# Substitutions in a minibinder against a DUF6265 domain

The starting design is a 66-residue, four-helix minibinder that sits against the β-strands and adjoining loops of a DUF6265 domain-containing protein from the Bacteroidota/Chlorobiota group.

Target: MRPVMLLLLFLSLNSCYNPSATEIINDLEILVGEWESYKGVKFNENWRFVSDNLLAGEGFSLNGIDTAFFESLKIIRKGDSIYYRVLFDNQKVITDFTLTEASKTRWTFINPNNDFPSIIIYDVQKDSLLLVTISNIRGNKEQFFYLKRRK

Starting binder: ETFAEYFKKLDLSKLDDFERERGEVFLKYIESQEAGEDDEELKEEVKKNVGFFAIVIMEQAEKAAQ

Predicted structure:
């Protein structure tokens, strides 16, 4: 038995997080539930796990008892690709962003052909806080949505 | 009061150019839908300016009015 063989074994044990699209959809289950703003722009999100290919959600803002703003949200697996879909005005306007970076708690979606936003980032912290960041393609003009899980 | 009714009442004139230009796109879209128009160019402009930013525009216009 050679030292080289033991070294190769040690190197193989240091693998990084490299999930399949199915594993990413399952990791996104942490988004499931109701989220409400705790500072900054008033905004709410709800997410439901539908299948290994689909999470469904809504983004909305309220003005008193009425909904001042509403859009439907989807995270969709198509083969090895994952898309963030925004459906506005009863699905008359549909915009897709492609997943480009993923960790267990942070996901980056990009559409370089979109004017604003071009980048959407979901960052879940300690299972109870969600930071949603939108920006242009260069990462400028950032807008932040500070959400907490509704109890 | 609907989002369309509320958004049309906003004073966008005190917003910076970035916010005002995009707010005007949403306003034009709202007016076109109320008129029953099927304006594909305007739908593409709204598509490129996803509704997340409409919420930001609305809150900024409200703050500027105080």
């Amino acid at each position: 038995m050679r030292p080289v063989m033991l070294l190769l074994l040690f190197l193989s044990l240091n693998s990084c997080y490299n999930p399949s699209a199915t594993e990413i959809i399952n990791d996104l289950e942490i988004l499931v539930g109701e989220w409400e703003s705790y500072k900054g722009v008033k905004f709410n999100e709800n997410w439901r796990f539908v299948s290994d290919n689909l999470l469904a959600g809504e983004g909305f803002s309220l003005n008193g008892i009425d909904t001042a703003f509403f859009e439907s949200l989807k995270i969709i697996r198509k083969g090895d690709s994952i898309y963030y879909r925004v459906l506005f005005d009863n699905q008359k306007v549909i915009t897709d962003f492609t997943l480009t970076e993923a960790s267990k708690t942070r996901w980056t979606f990009i559409n370089p052909n979109n004017d604003f936003p071009s980048i959407i980032i979901y960052d879940v912290q300690k299972d109870s806080l969600l930071l949603v960041t939108i920006s242009n393609i260069r990462g400028n003009k950032e807008q932040f949505f500070y959400l907490k899980r509704r109890k | 009061e609907t989002f369309a009714e509320y958004f049309k009442k906003l004073d966008l004139s005190k917003l910076d150019d970035f916010e005002r230009e995009r707010g005007e796109v949403f306003l034009k879209y709202i007016e076109s839908q109320e008129a029953g128009e099927d304006d594909e160019e305007l739908k593409e402009e709204v598509k490129k300016n996803v509704g997340f930013f409409a919420i930001v525009i609305m809150e900024q216009a409200e703050k500027a009015a105080q």

All structures and binding effects described here are computational predictions, with no experimental measurement behind them.

The end of binder helix 3 and the following loop run along target N114 to F116, making backbone hydrogen bonds. Binder F52 lies among hydrophobic strand residues, while helix 4 covers target V41, F69 and F145. On helix 2, binder R22 forms a salt bridge with target D115. Each variant is compared with the baseline, the best design so far, which is initially this one.

## Variant 1: Y6→Q

Binder Y6, in helix 1, only grazes target N63. With glutamine here, predicted binding is unchanged. Q6 packs against N63, but this peripheral contact seems to count for little, and the baseline keeps Y6.

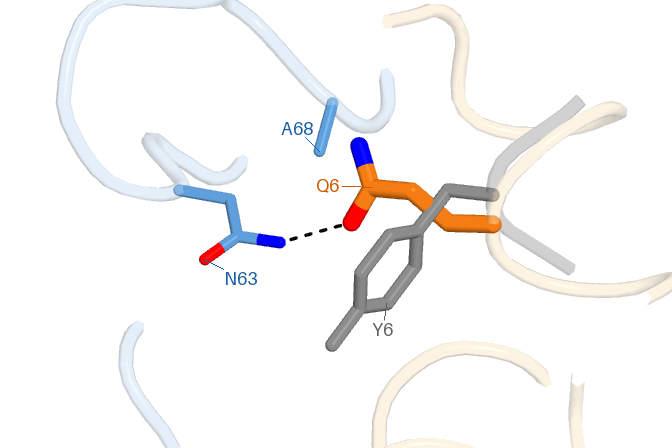
Y6→Q near target N63 and A68, with the old side chain in gray, the new one in orange and target residues in blue. Each close-up shows one of several predicted models, with close polar atoms joined by dashes; the text follows the consensus of the predictions, so the two can differ.

## Variant 2: F3→L and K47→L

Binder F3 rests on target A68 and F69. Binder K47 lies against target V93, I94 and T95, and its backbone hydrogen-bonds to T95. The pair leaves predicted affinity about level. L3 has no lasting contact, whereas L47 extends to target V86 and F88 but lacks the T95 bond. Gains and losses may cancel, and neither substitution is kept.

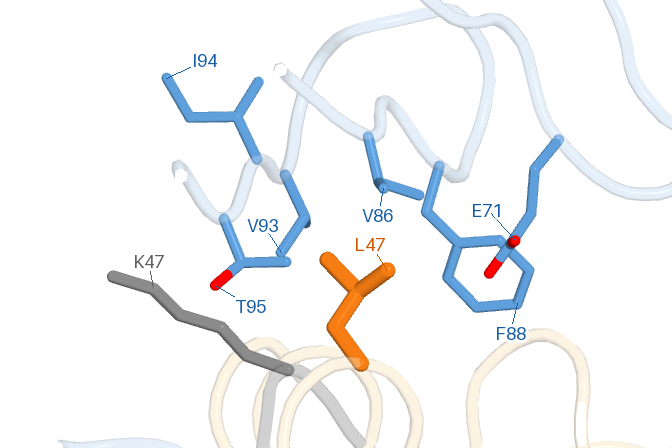
K47→L with target V86, F88, V93, I94 and T95.

## Variant 3: K47→I

Isoleucine replaces binder K47 on the target's V93 to T95 stretch. Predicted binding is essentially unchanged. I47 still touches V93 and T95, and its backbone bond goes to target N114 instead. An aliphatic chain apparently serves as well as the hydrocarbon stem of lysine. K47 stays.

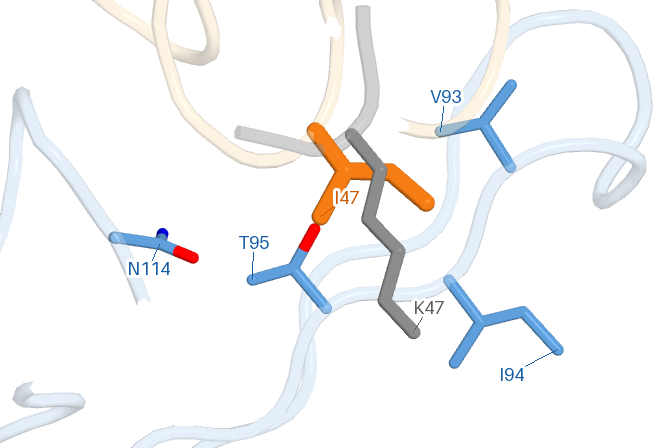
K47→I with target V93, I94, T95 and N114.

## Variant 4: V46→A

Binder V46, in helix 3, packs against target F88 and V93. Shortening it to alanine is predicted to weaken binding. A46 makes no persistent contact, and binder V50 also loses target V86. A lone methyl group probably cannot reach this hydrophobic patch, so V46 is retained.

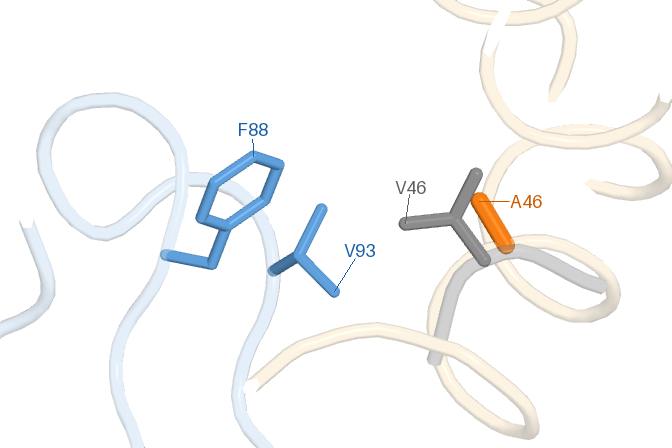
V46→A with target F88 and V93.

## Variant 5: K47→Y

Tyrosine takes the place of binder K47 beside target V93, I94 and T95. Predicted affinity falls. Y47 contacts target L87, F88, D89 and V93 and hydrogen-bonds to the F88 backbone, giving up I94 and T95. Binder Y29 loses its packing on D89 and V93. That also happens in variant 2 without a penalty, so the ring's bulk is only a tentative explanation. The substitution is dropped.

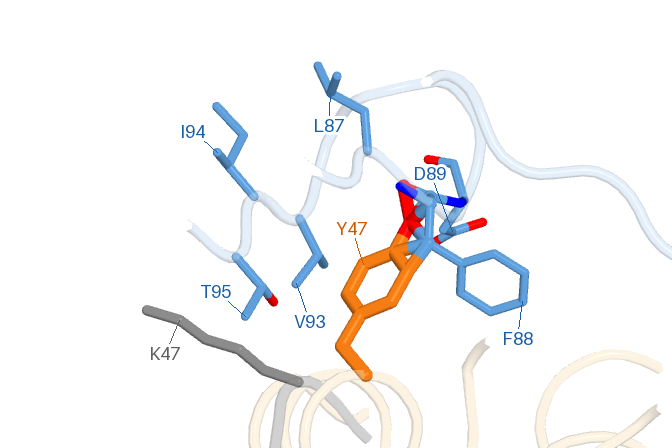
K47→Y with target L87, F88, D89 and V93 to T95.

## Variant 6: M58→N

Binder M58, in helix 4, has no consistent contact with the target. Asparagine leaves predicted affinity much the same. N58 touches target V41 and hydrogen-bonds to Q143, but binder K48 loses its backbone bond to target N114, which may offset the gain. M58 remains.

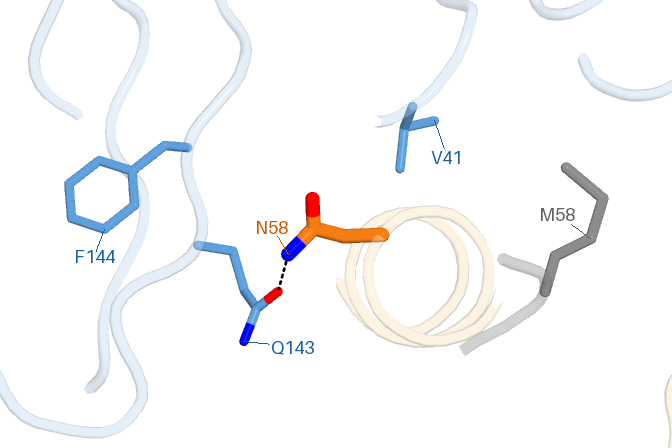
M58→N with target V41, Q143 and F144, the old binder overlaid on the new pose.

## Variant 7: G51→A and E59→Y

Binder G51, in the loop before helix 4, brushes target F69 and E71, while binder E59 lies against target V41. Predicted affinity rises sharply. A51 packs on target F97 and P117 and makes a backbone hydrogen bond to E71, and Y59 covers target G40 as well as V41.

Alanine may fill a small gap and stiffen the loop, and an aromatic ring may suit the nonpolar G40 and V41 surface better than a carboxylate. Their contributions cannot be separated. Both enter the baseline.

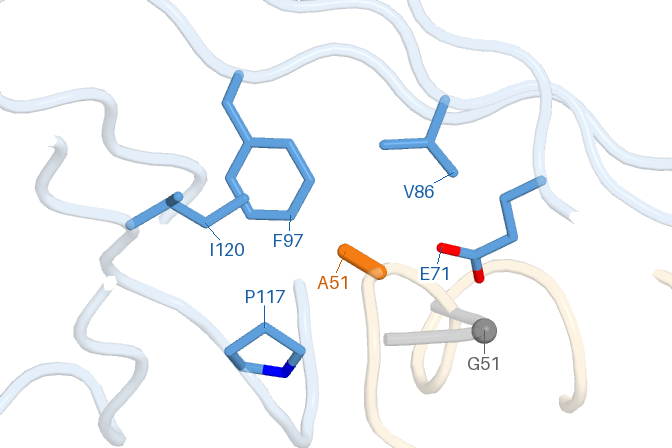
G51→A with target E71, V86, F97, P117 and I120, the old binder overlaid on the new pose.

## Variant 8: N49→D

Binder N49 ends helix 3, in light contact with target N114, D115 and F116. With aspartate, predicted binding is greatly reduced. D49 only skims F116. Since the two side chains are similar in shape, the likely cause is a negative charge placed near target D115. N49 is retained.

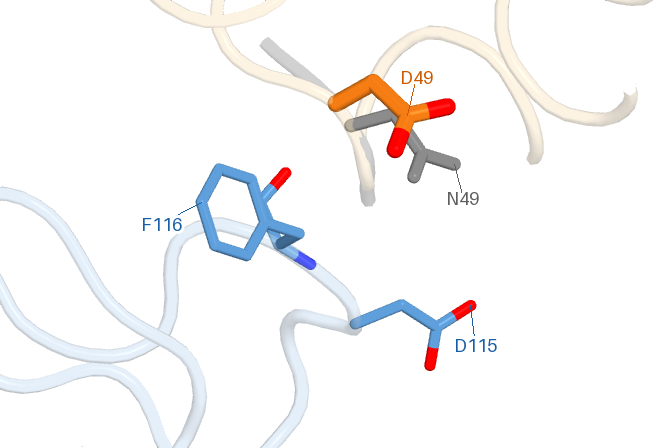
N49→D with target D115 and F116.

## Variant 9: F26→W

Binder F26, in helix 2, leans on target F88. Enlarging it to tryptophan has no appreciable effect on predicted affinity. W26 contacts the same residue, while binder V46 loses target F88 and V93 and binder N49 gains hydrogen bonds. The larger ring seems merely to redistribute contacts and is not adopted.

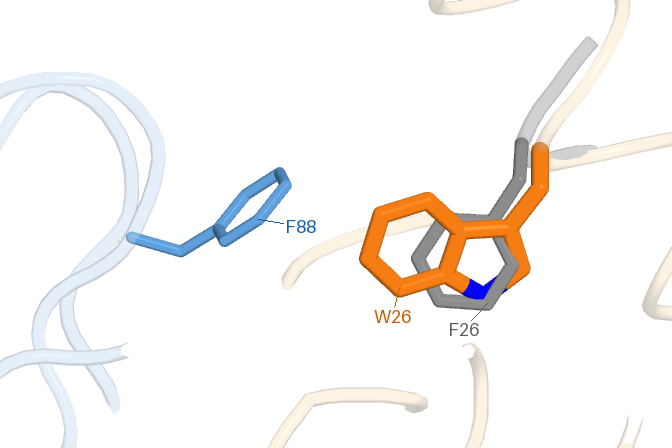
F26→W with target F88.

## Variant 10: K48→Q

Binder K48 packs against target D115 and makes backbone hydrogen bonds to N114, D115 and F116. Glutamine is predicted to weaken binding markedly. Q48 preserves those bonds but loses the D115 packing. Lysine's positive charge may complement this acidic spot, although no salt bridge is seen. The baseline keeps K48.

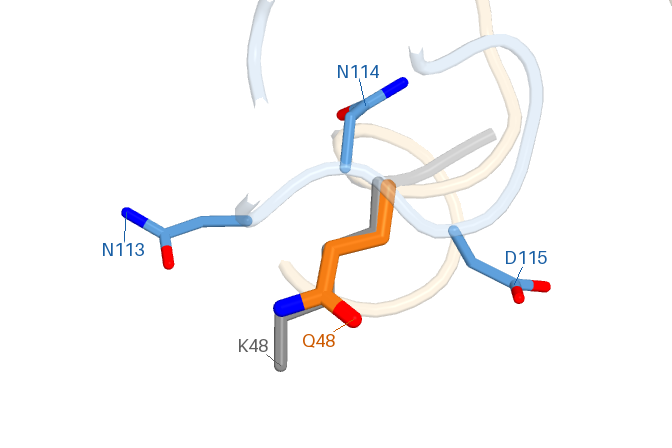
K48→Q with target N113, N114 and D115.

## Variant 11: F52→H

Binder F52 sits among target F43, Y84, I120, V132, I134 and F145, with its backbone bonded to E71. With histidine, predicted affinity increases. H52 keeps F43, I134, F145 and the backbone bond, trades the other packing for target L73, and adds hydrogen bonds to target E45 and E71.

The pocket is greasy but also holds glutamates. Imidazole probably suits it because it packs as a flat ring while offering polar partners that phenylalanine lacks. H52 joins A51 and Y59 in the baseline.

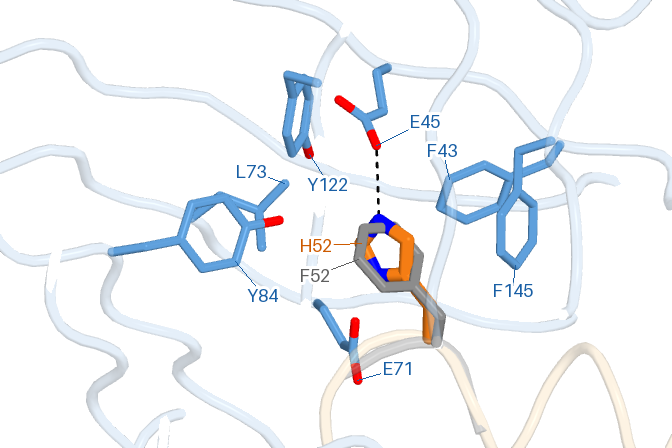
F52→H with target F43, E45, E71, L73, Y84, Y122 and F145.

## Variant 12: N49→L and A54→V

In this baseline, binder N49 hydrogen-bonds to target D115 and the F116 backbone, and binder A54 rests on target F69. Predicted affinity is much lower for the pair. L49 touches D115 without either bond, while V54 stays on F69. Lost polar pairing and crowding by valine are both plausible, and this variant cannot distinguish them. Neither is kept.

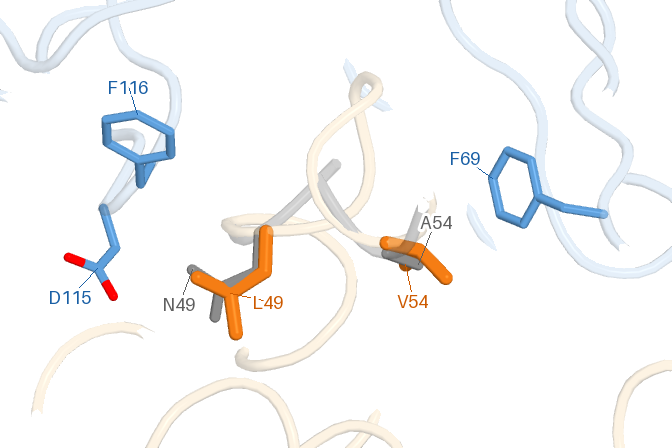
N49→L and A54→V with target F69, D115 and F116.

## Variant 13: F18→M and K48→L

Binder F18 packs against target F116 and K141, and binder K48 lies along the target's N114 to F116 loop. Predicted affinity decreases steeply. M18 retains only F116, and L48 loses the backbone bond to D115. Removing the lysine charge fits variant 10, though M18 may share the cost. Both are discarded.

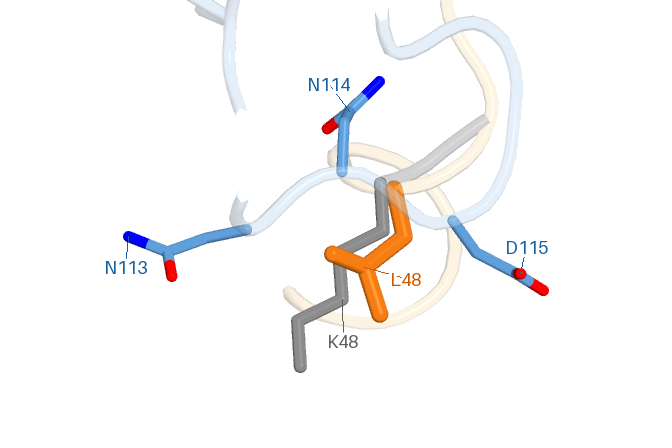
K48→L with target N113, N114 and D115.

## Variant 14: N49→L

Leucine alone replaces binder N49, which bonds to target D115 and the F116 backbone. Predicted binding is reduced. L49 packs on D115 but cannot hydrogen-bond through its side chain, probably leaving the carboxylate less well satisfied. The drop is smaller than in variant 12, suggesting that V54 adds its own penalty there. N49 stays.

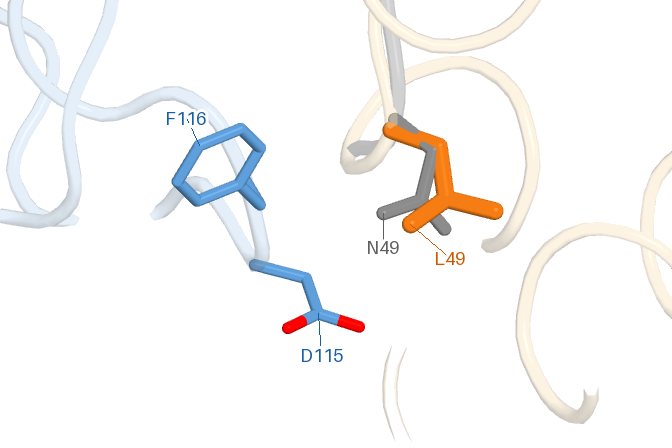
N49→L with target D115 and F116.

## Variant 15: R22→K and V50→A

Binder R22 forms a salt bridge with target D115. Binder V50 packs on target V86, F88 and T95, with a backbone bond to N114. Predicted affinity holds roughly steady. K22 preserves the salt bridge, while A50 makes only glancing contacts. New packing by binder K47 and K48 may compensate for the smaller side chain. The baseline does not change.

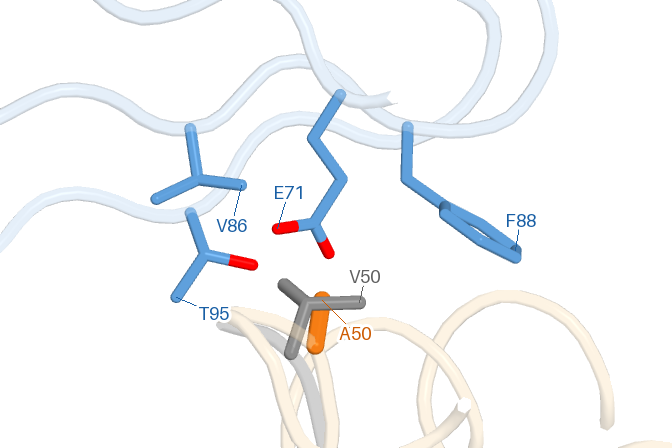
V50→A with target E71, V86, F88 and T95.

## Variant 16: Y6→R and H52→F

Binder Y6 grazes target N63, and binder H52 sits in the pocket, bonded to target E45 and E71. Together the substitutions are predicted to weaken binding. R6 remains marginal to the interface. F52 regains target Y84 and I120 but loses the side-chain hydrogen bonds. This mirrors variant 11 and points to position 52, although a cost from R6 is not excluded. Neither carries forward.

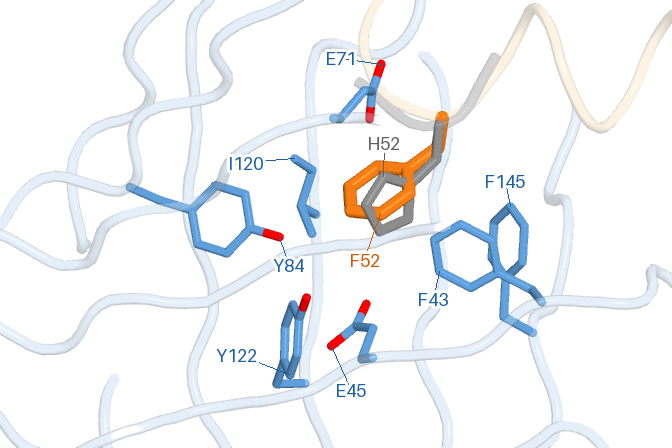
H52→F with target F43, E45, E71, Y84, I120, Y122 and F145.

## Variant 17: N49→Y

Tyrosine replaces binder N49, the hydrogen-bond partner of target D115 and the F116 backbone. Predicted binding is about unchanged. Y49 loses the F116 bond but both packs against and hydrogen-bonds to D115. Alongside the aspartate and leucine results, this suggests that a neutral donor matters more here than size. N49 remains in place.

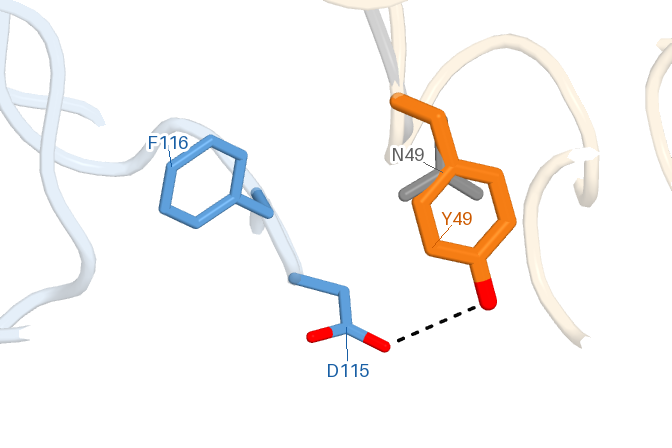
N49→Y with target D115 and F116.

## Variant 18: F3→W and K48→A

Binder F3 contacts target A68, F69 and F88, while binder K48 packs on target N114 and bonds to that loop through its backbone. Predicted affinity falls a long way. W3 loses A68, and A48 keeps the backbone bonds but not the packing. W3 may contribute, yet every variant lacking K48 shows a large drop, which implicates the lysine side chain. Both substitutions are dropped.

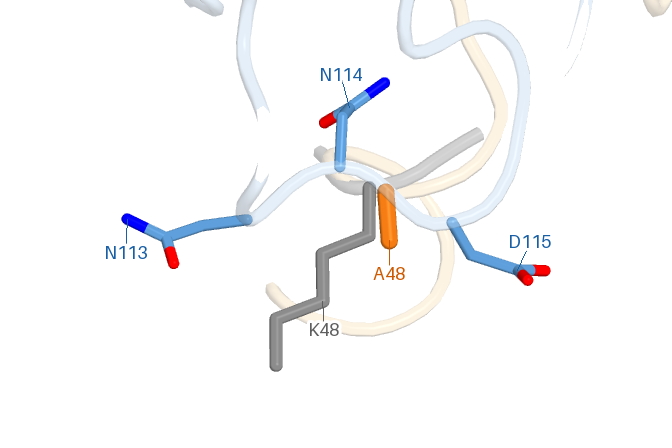
K48→A with target N113, N114 and D115.

## Variant 19: E1→Q and E19→R

Binder E1 makes a backbone hydrogen bond to target D66, and binder E19 just reaches target Q143. Predicted affinity is effectively the same. Q1 keeps the backbone bond and R19 adds a hydrogen bond to Q143, which may be too exposed to water to matter. Neither is adopted.

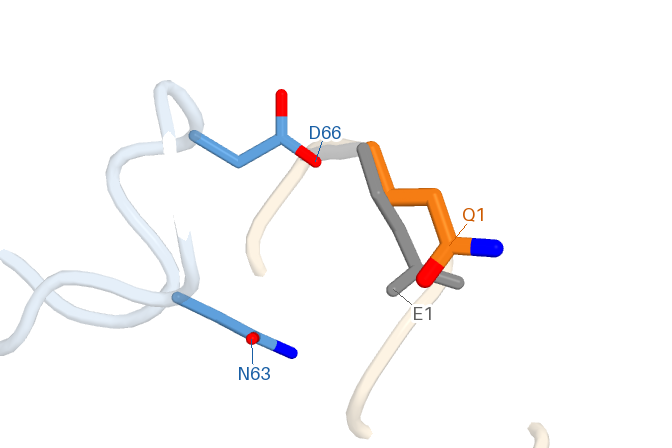
E1→Q with target N63 and D66.

## The resulting design

The best design is variant 11, carrying G51→A, F52→H and E59→Y. Its predicted affinity is much higher than that of the starting design, and its interface is modelled with confidence.

Final binder: ETFAEYFKKLDLSKLDDFERERGEVFLKYIESQEAGEDDEELKEEVKKNVAHFAIVIMYQAEKAAQ

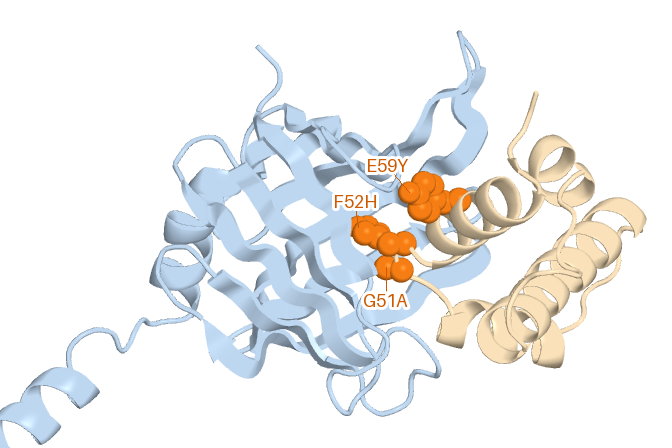
The final complex, with the target in pale blue, the binder in pale orange and the side chains that differ from the start as orange spheres.

## What this target wants from a binder

The predictions place the most sensitive positions at binder residues 46 to 52. At 52 they favor histidine over phenylalanine, apparently because it both packs on target F43, I134 and F145 and hydrogen-bonds to E45 and E71. They also favor binder A51 and Y59 as a pair, with the tyrosine covering target G40 and V41.

Near target D115, they favor lysine at binder position 48 and a neutral hydrogen-bond donor, asparagine or tyrosine, at 49. Binder position 22 keeps its salt bridge to D115 as either arginine or lysine. Against target F88 and V93, binder position 46 needs more hydrophobic reach than alanine provides, while 47 accepts lysine or an aliphatic chain.

The predictions argue against aspartate or leucine at binder position 49, removal of the lysine at 48, tyrosine at 47 and probably valine at 54. Extra polar contacts at the rim, as from binder positions 19 and 58, bring no predicted gain in these variants.